Biochemist: What is the target, and where does the binder sit?

Structural biologist: It is a DUF1918 domain-containing protein from Pilimelia, possibly just one domain of it. A nanobody sits against its strands and adjoining loops. All structures and binding changes here are a model's predictions, not observations.

Biochemist: The target sequence is: MAAAKVRTVVPAVELRPGDEVRTPSLRWEKVATATRAGRHVRVVTDGTGPDYPWLWVCGHRLTVRRRMTAVPPAVAA

The starting nanobody is: QVQLVESGGGLVQPGGSLRLSCAASGSISSIDAMGWYRQAPGKQRELVAHITNDGVTYYADSVKGRFTISRDNAKNTVYLQMNSLKPEDTAVYYCNERRLVGGVISLGPDAGNGSWGQGTQVTVSS

Predicted complex (target, then binder):
């Protein structure tokens, strides 16, 4: 049994694939990719597809649900 | 209020090139990104390329390697260099500006938070 997902608040630049992010459309959307683009993060989710990504400011705080099983070596960093 | 004036469209043979220009005037300090969309007859308007105020670019997969978006800050003008044009590139091309709202820039063609130009026709004869 995987550990329950934990709700937390992170800046957009810290989004990870697999996070569920609370979007401005008031839906939970699962992050497929999150790519830094200058001052923004280009985020493709299961709600956007690849054509119309969210373009969040890197420091913008977002509510996410994230699985907190074993500590990934965040990483060895 | 922002006004956008497009130019540079026209008729060109396949394999040819065109350069579109979009000059912005008015309340230009409010602009956070500018870009180009296109709409072919019977199709939805689609994003082609955009550029943020800090110079970060994005391209649709269908135009990568052939189109280049650039910005001249002194002239408040954005350009779209279109090379290796194909008949599939035939469309009305619209310049658009976008503004950051609530920490996000929305790039969908139906988003109404920025100004649009009147469009310029690009026709690639086949």
């Amino acid at each position: 049994m995987a550990a329950a997902k934990v709700r937390t608040v992170v800046p957009a630049v810290e989004l990870r694939p697999g996070d569920e992010v609370r979007t401005p459309s008031l839906r939970w959307e699962k992050v497929a990719t999150a790519t830094r683009a200058g001052r923004h993060v280009r985020v493709v989710t299961d709600g956007t597809g690849p054509d119309y990504p969210w373009l969040w400011v890197c420091g913008h705080r977002l509510t996410v649900r994230r699985r907190m099983t074993a500590v990934p070596p965040a990483v060895a960093a | 209020q922002v006004q956008l004036v497009e130019s540079g469209g026209g008729l060109v043979q396949p394999g040819g090139s065109l350069r579109l220009s979009c000059a912005a005037s008015g309340s230009i300090s409010s602009i956070d990104a500018m870009g180009w969309y296109r709409q072919a007859p019977g199709k939805q308007r689609e994003l082609v390329a955009h550029i943020t105020n800090d110079g970060v670019t994005y391209y649709a997969d269908s135009v990568k390697g052939r189109f280049t978006i650039s910005r001249d800050n002194a002239k408040n003008t954005v350009y779209l260099q279109m090379n290796s044009l194909k008949p599939e590139d035939t469309a009305v091309y619209y310049c658009n500006e976008r503004r950051l709202v609530g920490g996000v820039i929305s790039l969908g063609p139906d988003a109404g938070n920025g100004s649009w130009g009147q469009g310029t026709q690009v026709t690639v004869s086949s």

Numbering runs sequentially along each chain, with no antibody scheme. What touches what?

Structural biologist: The binder's CDR3 pairs backbone to backbone with the target strand at Leu55 and Val57. Its CDR2 meets target Ala37, Arg39 and Arg42.

Biochemist: The first trial combines p.Tyr58Pro, p.Leu107Met and p.Gly108Arg. Binder Tyr58 rests on target Arg42, Leu107 on Leu55, and Gly108 grazes Tyr52. Should I expect a boost in binding?

Structural biologist: No, expect about the same. Pro58 only brushes target Leu55, while Met107 keeps that contact and joins Arg108 against Tyr52. Gains and losses may cancel. The starting sequence remains the working design.

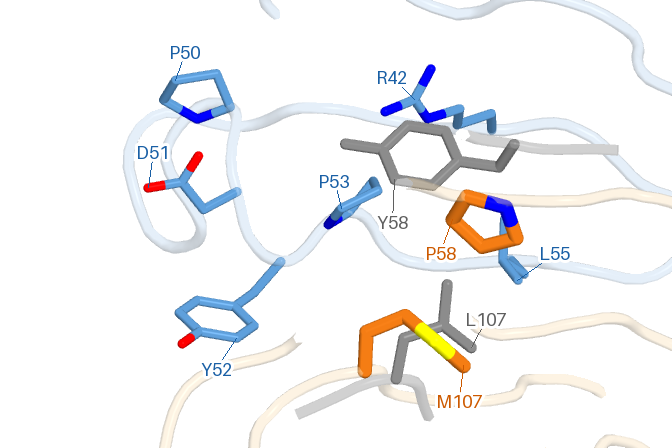
Mutations p.Leu107Met and p.Tyr58Pro near target Arg42, Tyr52 and Leu55, with old side chains gray, new ones orange and target residues blue. The close-ups each come from a single predicted structure, whose polar contacts are dashed; the discussion ignores those that don't recur across predictions.

Biochemist: If we swap in p.Leu107Tyr at that contact with target Leu55, does the binder hold on differently?

Structural biologist: Yes, it is predicted to lose hold, and no reliable pose emerges. A rigid ring may fit poorly where flexible aliphatic chains sit.

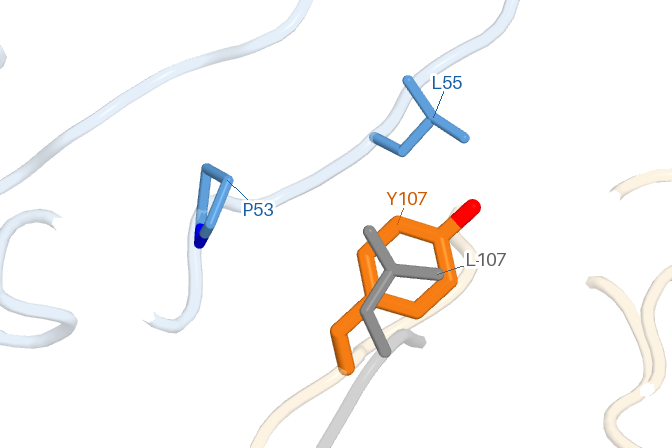
Mutation p.Leu107Tyr beside target Pro53 and Leu55.

Biochemist: Binder Asp54 forms a salt bridge with target Arg39 and hydrogen-bonds to its backbone. Suppose we introduce p.Asp54Glu?

Structural biologist: Binding would probably weaken, and the placement becomes uncertain. The charge is unchanged, so aspartate's shorter reach likely matters.

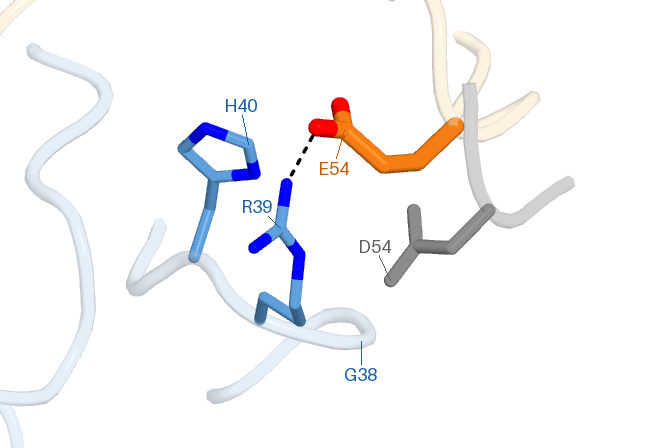
Mutation p.Asp54Glu beside target Gly38, Arg39 and His40.

Biochemist: Take p.Thr52Ser, p.Asp54Tyr and p.Ile105His. Binder Thr52 skims target His40, Asp54 holds Arg39, and Ile105 lies against His40 and Leu55. What happens?

Structural biologist: Predicted binding decreases, with no dependable pose. Losing the salt bridge or making a hydrophobic contact more polar could each contribute.

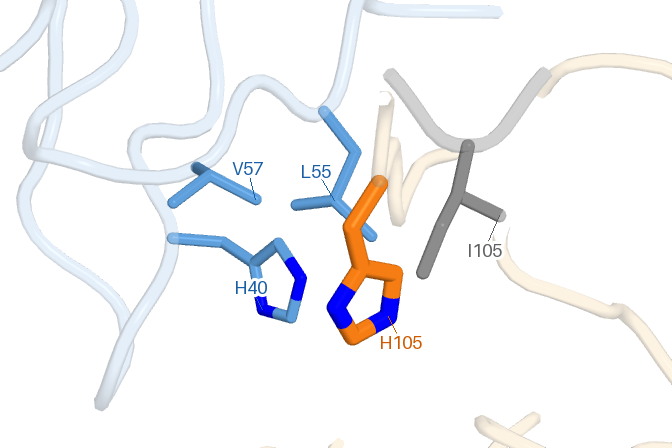
Mutation p.Ile105His, laid onto the earlier pose, near target His40, Leu55 and Val57.

Biochemist: Binder Asp54 pairs with target Arg39, Val104 touches Trp54 and Trp56, and Pro109 touches Tyr52. True or false: p.Asp54Phe, p.Val104Pro and p.Pro109Asp together strengthen binding.

Structural biologist: False; modelled binding gets weaker, and the pose is unresolved. Phenylalanine cannot form the salt bridge, and proline may distort the paired strand, but no mutation is isolated.

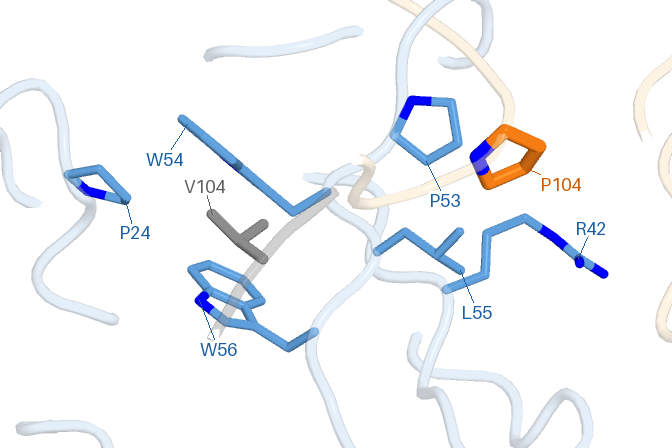
Mutation p.Val104Pro, laid onto the earlier pose, near target Trp54 and Trp56.

Biochemist: Binder Ala33 has no steady contact, Val104 meets target Trp54 and Trp56, and Gly108 grazes Tyr52. Should I expect a boost from p.Ala33Ser, p.Val104Tyr and p.Gly108Leu?

Structural biologist: Yes, a large boost is predicted. Tyr104 keeps the tryptophans and reaches target Pro24, Leu108 packs against Tyr52, and Ser33 makes no lasting contact. Binder Leu47 also gains a backbone hydrogen bond to Tyr52. Fuller coverage of the aromatic surface probably helps, though the credit belongs to the set. This becomes the working design.

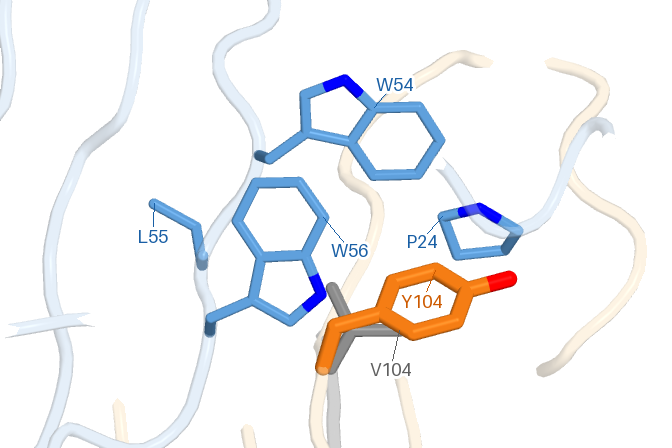
Mutation p.Val104Tyr among target Pro24, Trp54 and Trp56.

Biochemist: Binder Gly102 hydrogen-bonds through its backbone to target His60. Does p.Gly102Asn change the hold?

Structural biologist: Not really; the prediction is much as before. The bond persists, presumably because it needs no side chain. Gly102 stays.

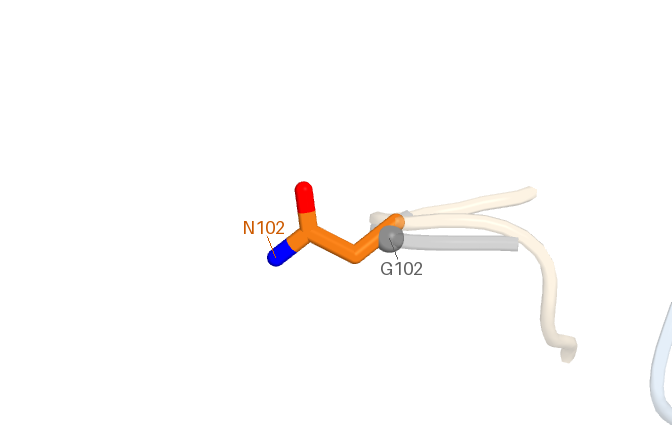
Mutation p.Gly102Asn, with no target residue close enough to draw.

Biochemist: Suppose we introduce p.Val56Phe, where the binder's valine rests on target Ala37?

Structural biologist: Probably little change in binding. The ring also reaches target Gly38, but these small residues may offer little to bury. Val56 stays.

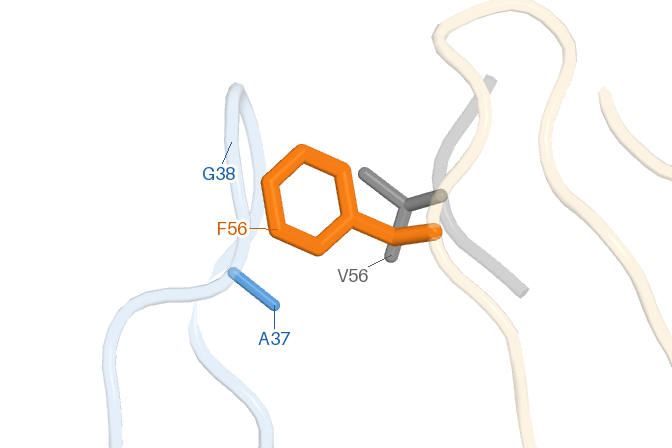
Mutation p.Val56Phe beside target Ala37 and Gly38.

Biochemist: Binder Leu100 contacts target Val57, Tyr104 the Pro24 and tryptophan patch, and Leu107 Leu55. What happens with p.Leu100Phe, p.Tyr104Thr and p.Leu107Ile?

Structural biologist: Predicted binding falls sharply, leaving no trustworthy pose. Threonine probably covers too little of that patch, although the other mutations may contribute.

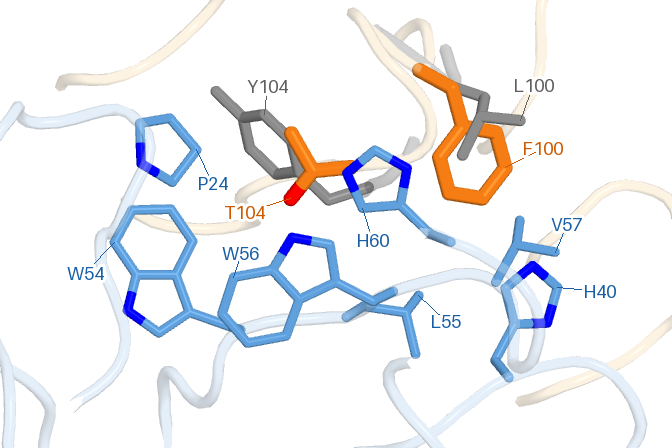
Mutations p.Tyr104Thr and p.Leu100Phe near target Pro24, Trp54, Trp56 and Val57.

Biochemist: True or false: p.Leu107Glu, at the binder's contact with target Leu55, strengthens binding.

Structural biologist: False; computed binding is far weaker, and the model cannot settle on a pose. A carboxylate is probably costly against that leucine, with target Asp51 also nearby.

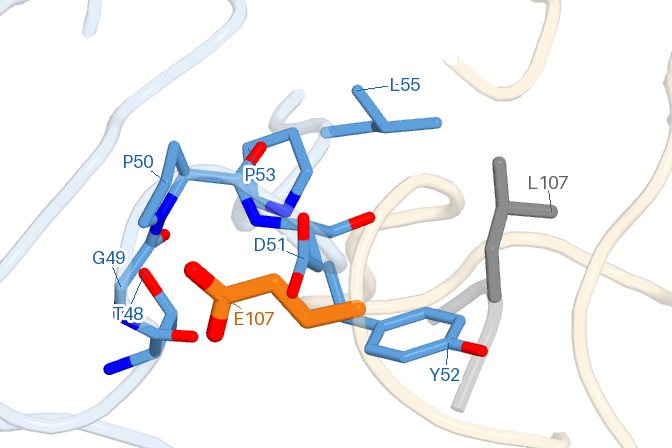
Mutation p.Leu107Glu, laid onto the earlier pose, near target Asp51, Tyr52 and Leu55.

Biochemist: Should I expect a boost from p.Gly102Gln, at the binder's backbone bond to target His60?

Structural biologist: No, expect essentially no change. Like asparagine, glutamine keeps the bond, and its side chain seems to add little. The working design stands.

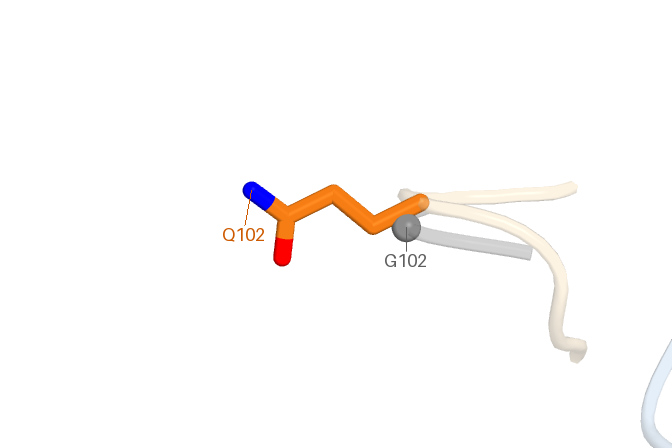
Mutation p.Gly102Gln, with no target residue near enough to show.

Biochemist: Binder Gly103 pairs with target Val57, Tyr104 covers Pro24 and the tryptophans, and Leu108 meets Tyr52. Do p.Gly103Asp, p.Tyr104Asp and p.Leu108Thr change the hold?

Structural biologist: Yes, it is predicted to loosen greatly, with no credible pose. Together they put charge and polarity against a largely hydrophobic surface, a likely penalty.

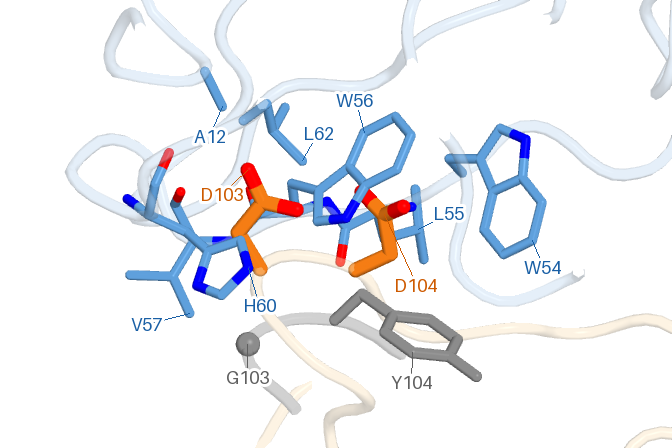
Mutations p.Tyr104Asp and p.Gly103Asp, laid onto the earlier pose, near target Trp54, Trp56 and Val57.

Biochemist: Binder Leu100 leans on target Val57. Suppose we introduce p.Leu100Trp?

Structural biologist: Binding would likely improve greatly. Trp100 spans target His40, Leu55, Trp56 and Val57. Binder Val56 and Tyr58 also settle against His40, Tyr58 with a hydrogen bond. The broad indole appears to fill space that leucine leaves open, and here a single mutation earns the credit. This becomes the working design.

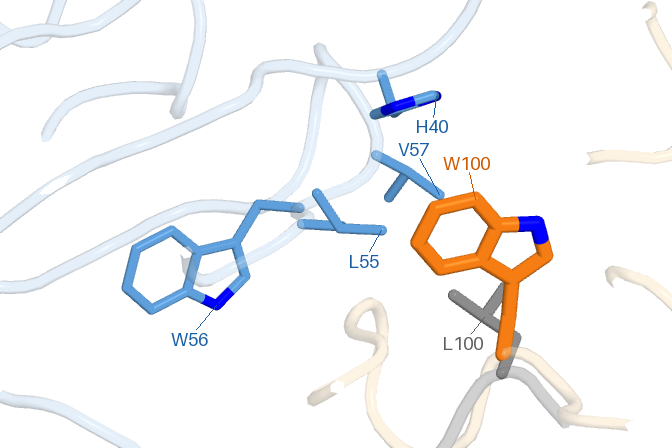
Mutation p.Leu100Trp against target His40, Leu55, Trp56 and Val57.

Biochemist: Binder Val56 touches target Ala37 and His40, Tyr104 the tryptophan patch, and Leu107 Leu55. What happens with p.Val56Gly, p.Tyr104Asp and p.Leu107Tyr?

Structural biologist: Predicted binding drops steeply, and the placement is unreliable. Tyr107 is already unfavorable alone, and the other mutations probably strip away packing.

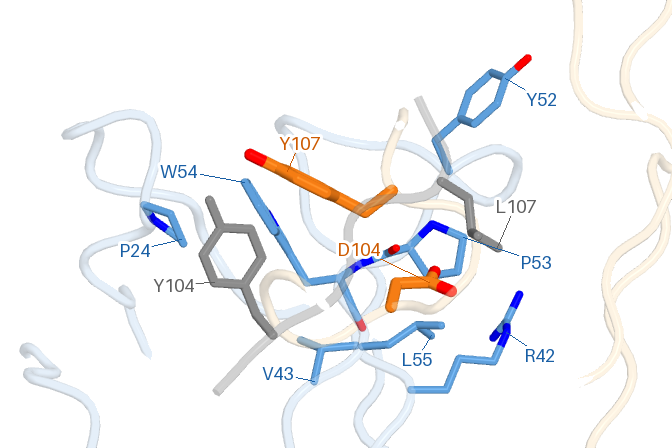
Mutations p.Tyr104Asp and p.Leu107Tyr, laid onto the earlier pose, near target Pro24, Trp54 and Leu55.

Biochemist: Binder Tyr58 hydrogen-bonds to target His40 and touches Arg42 and Leu55, while Tyr104 covers the tryptophans and Leu108 meets Tyr52. True or false: p.Tyr58Phe, p.Tyr104Val and p.Leu108Gly strengthen binding.

Structural biologist: False; modelled binding is much weaker, without a convincing pose. Position 58 loses its hydroxyl while 104 and 108 revert to their smaller starting residues. Trp100 apparently cannot offset all that.

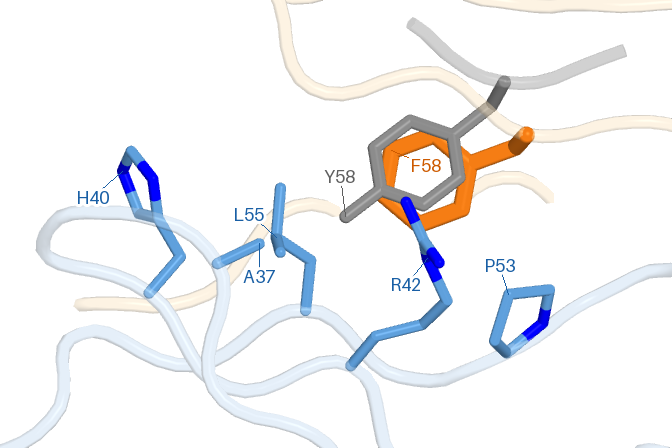
Mutation p.Tyr58Phe near target His40, Arg42 and Leu55.

Biochemist: Binder Ser33 has no steady contact, Trp100 spans target His40 and Leu55 through Val57, and Tyr104 covers the tryptophans. Should I expect a boost from p.Ser33Ala, p.Trp100Leu and p.Tyr104Pro?

Structural biologist: No, expect a steep decline, with the pose in doubt. This undoes the favorable Trp100, and losing Tyr104 probably adds to the cost.

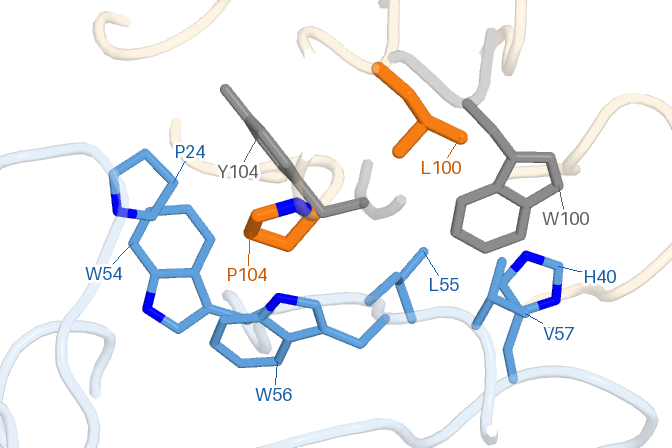
Mutations p.Tyr104Pro and p.Trp100Leu near target His40, Trp54, Trp56 and Val57.

Biochemist: Which design comes out best?

Structural biologist: The one carrying p.Ala33Ser, p.Leu100Trp, p.Val104Tyr and p.Gly108Leu. It is predicted to bind far better than the start, with a confidently modelled interface.

Its sequence is: QVQLVESGGGLVQPGGSLRLSCAASGSISSIDSMGWYRQAPGKQRELVAHITNDGVTYYADSVKGRFTISRDNAKNTVYLQMNSLKPEDTAVYYCNERRWVGGYISLLPDAGNGSWGQGTQVTVSS

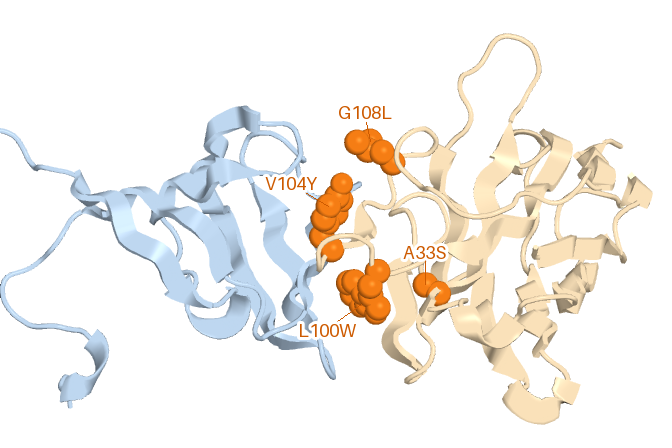
The final complex, with the target pale blue, the binder pale orange and side chains that differ from the start as orange spheres.

Biochemist: So what does this target want from a binder?

Structural biologist: The predictions favor a CDR3 that pairs with target Leu55 and Val57 through the backbone of binder Ile105 and Gly103, surrounded by large hydrophobic side chains. Tryptophan at binder 100 has the clearest support. Tyr104 over target Pro24, Trp54 and Trp56, and Leu108 against Tyr52, are favored as part of a set. Position 107 suits leucine, perhaps methionine, against Leu55.

In CDR2, they favor a short acidic Asp54 for target Arg39, and the best model uses Tyr58 to hydrogen-bond with His40. Binder positions 56 and 102 tolerate the larger residues tried singly, without clear gain.

They argue against glutamate at 54 and against tyrosine or glutamate at 107. Small, charged or proline residues at 104 also look risky, though that evidence comes only from combined mutations.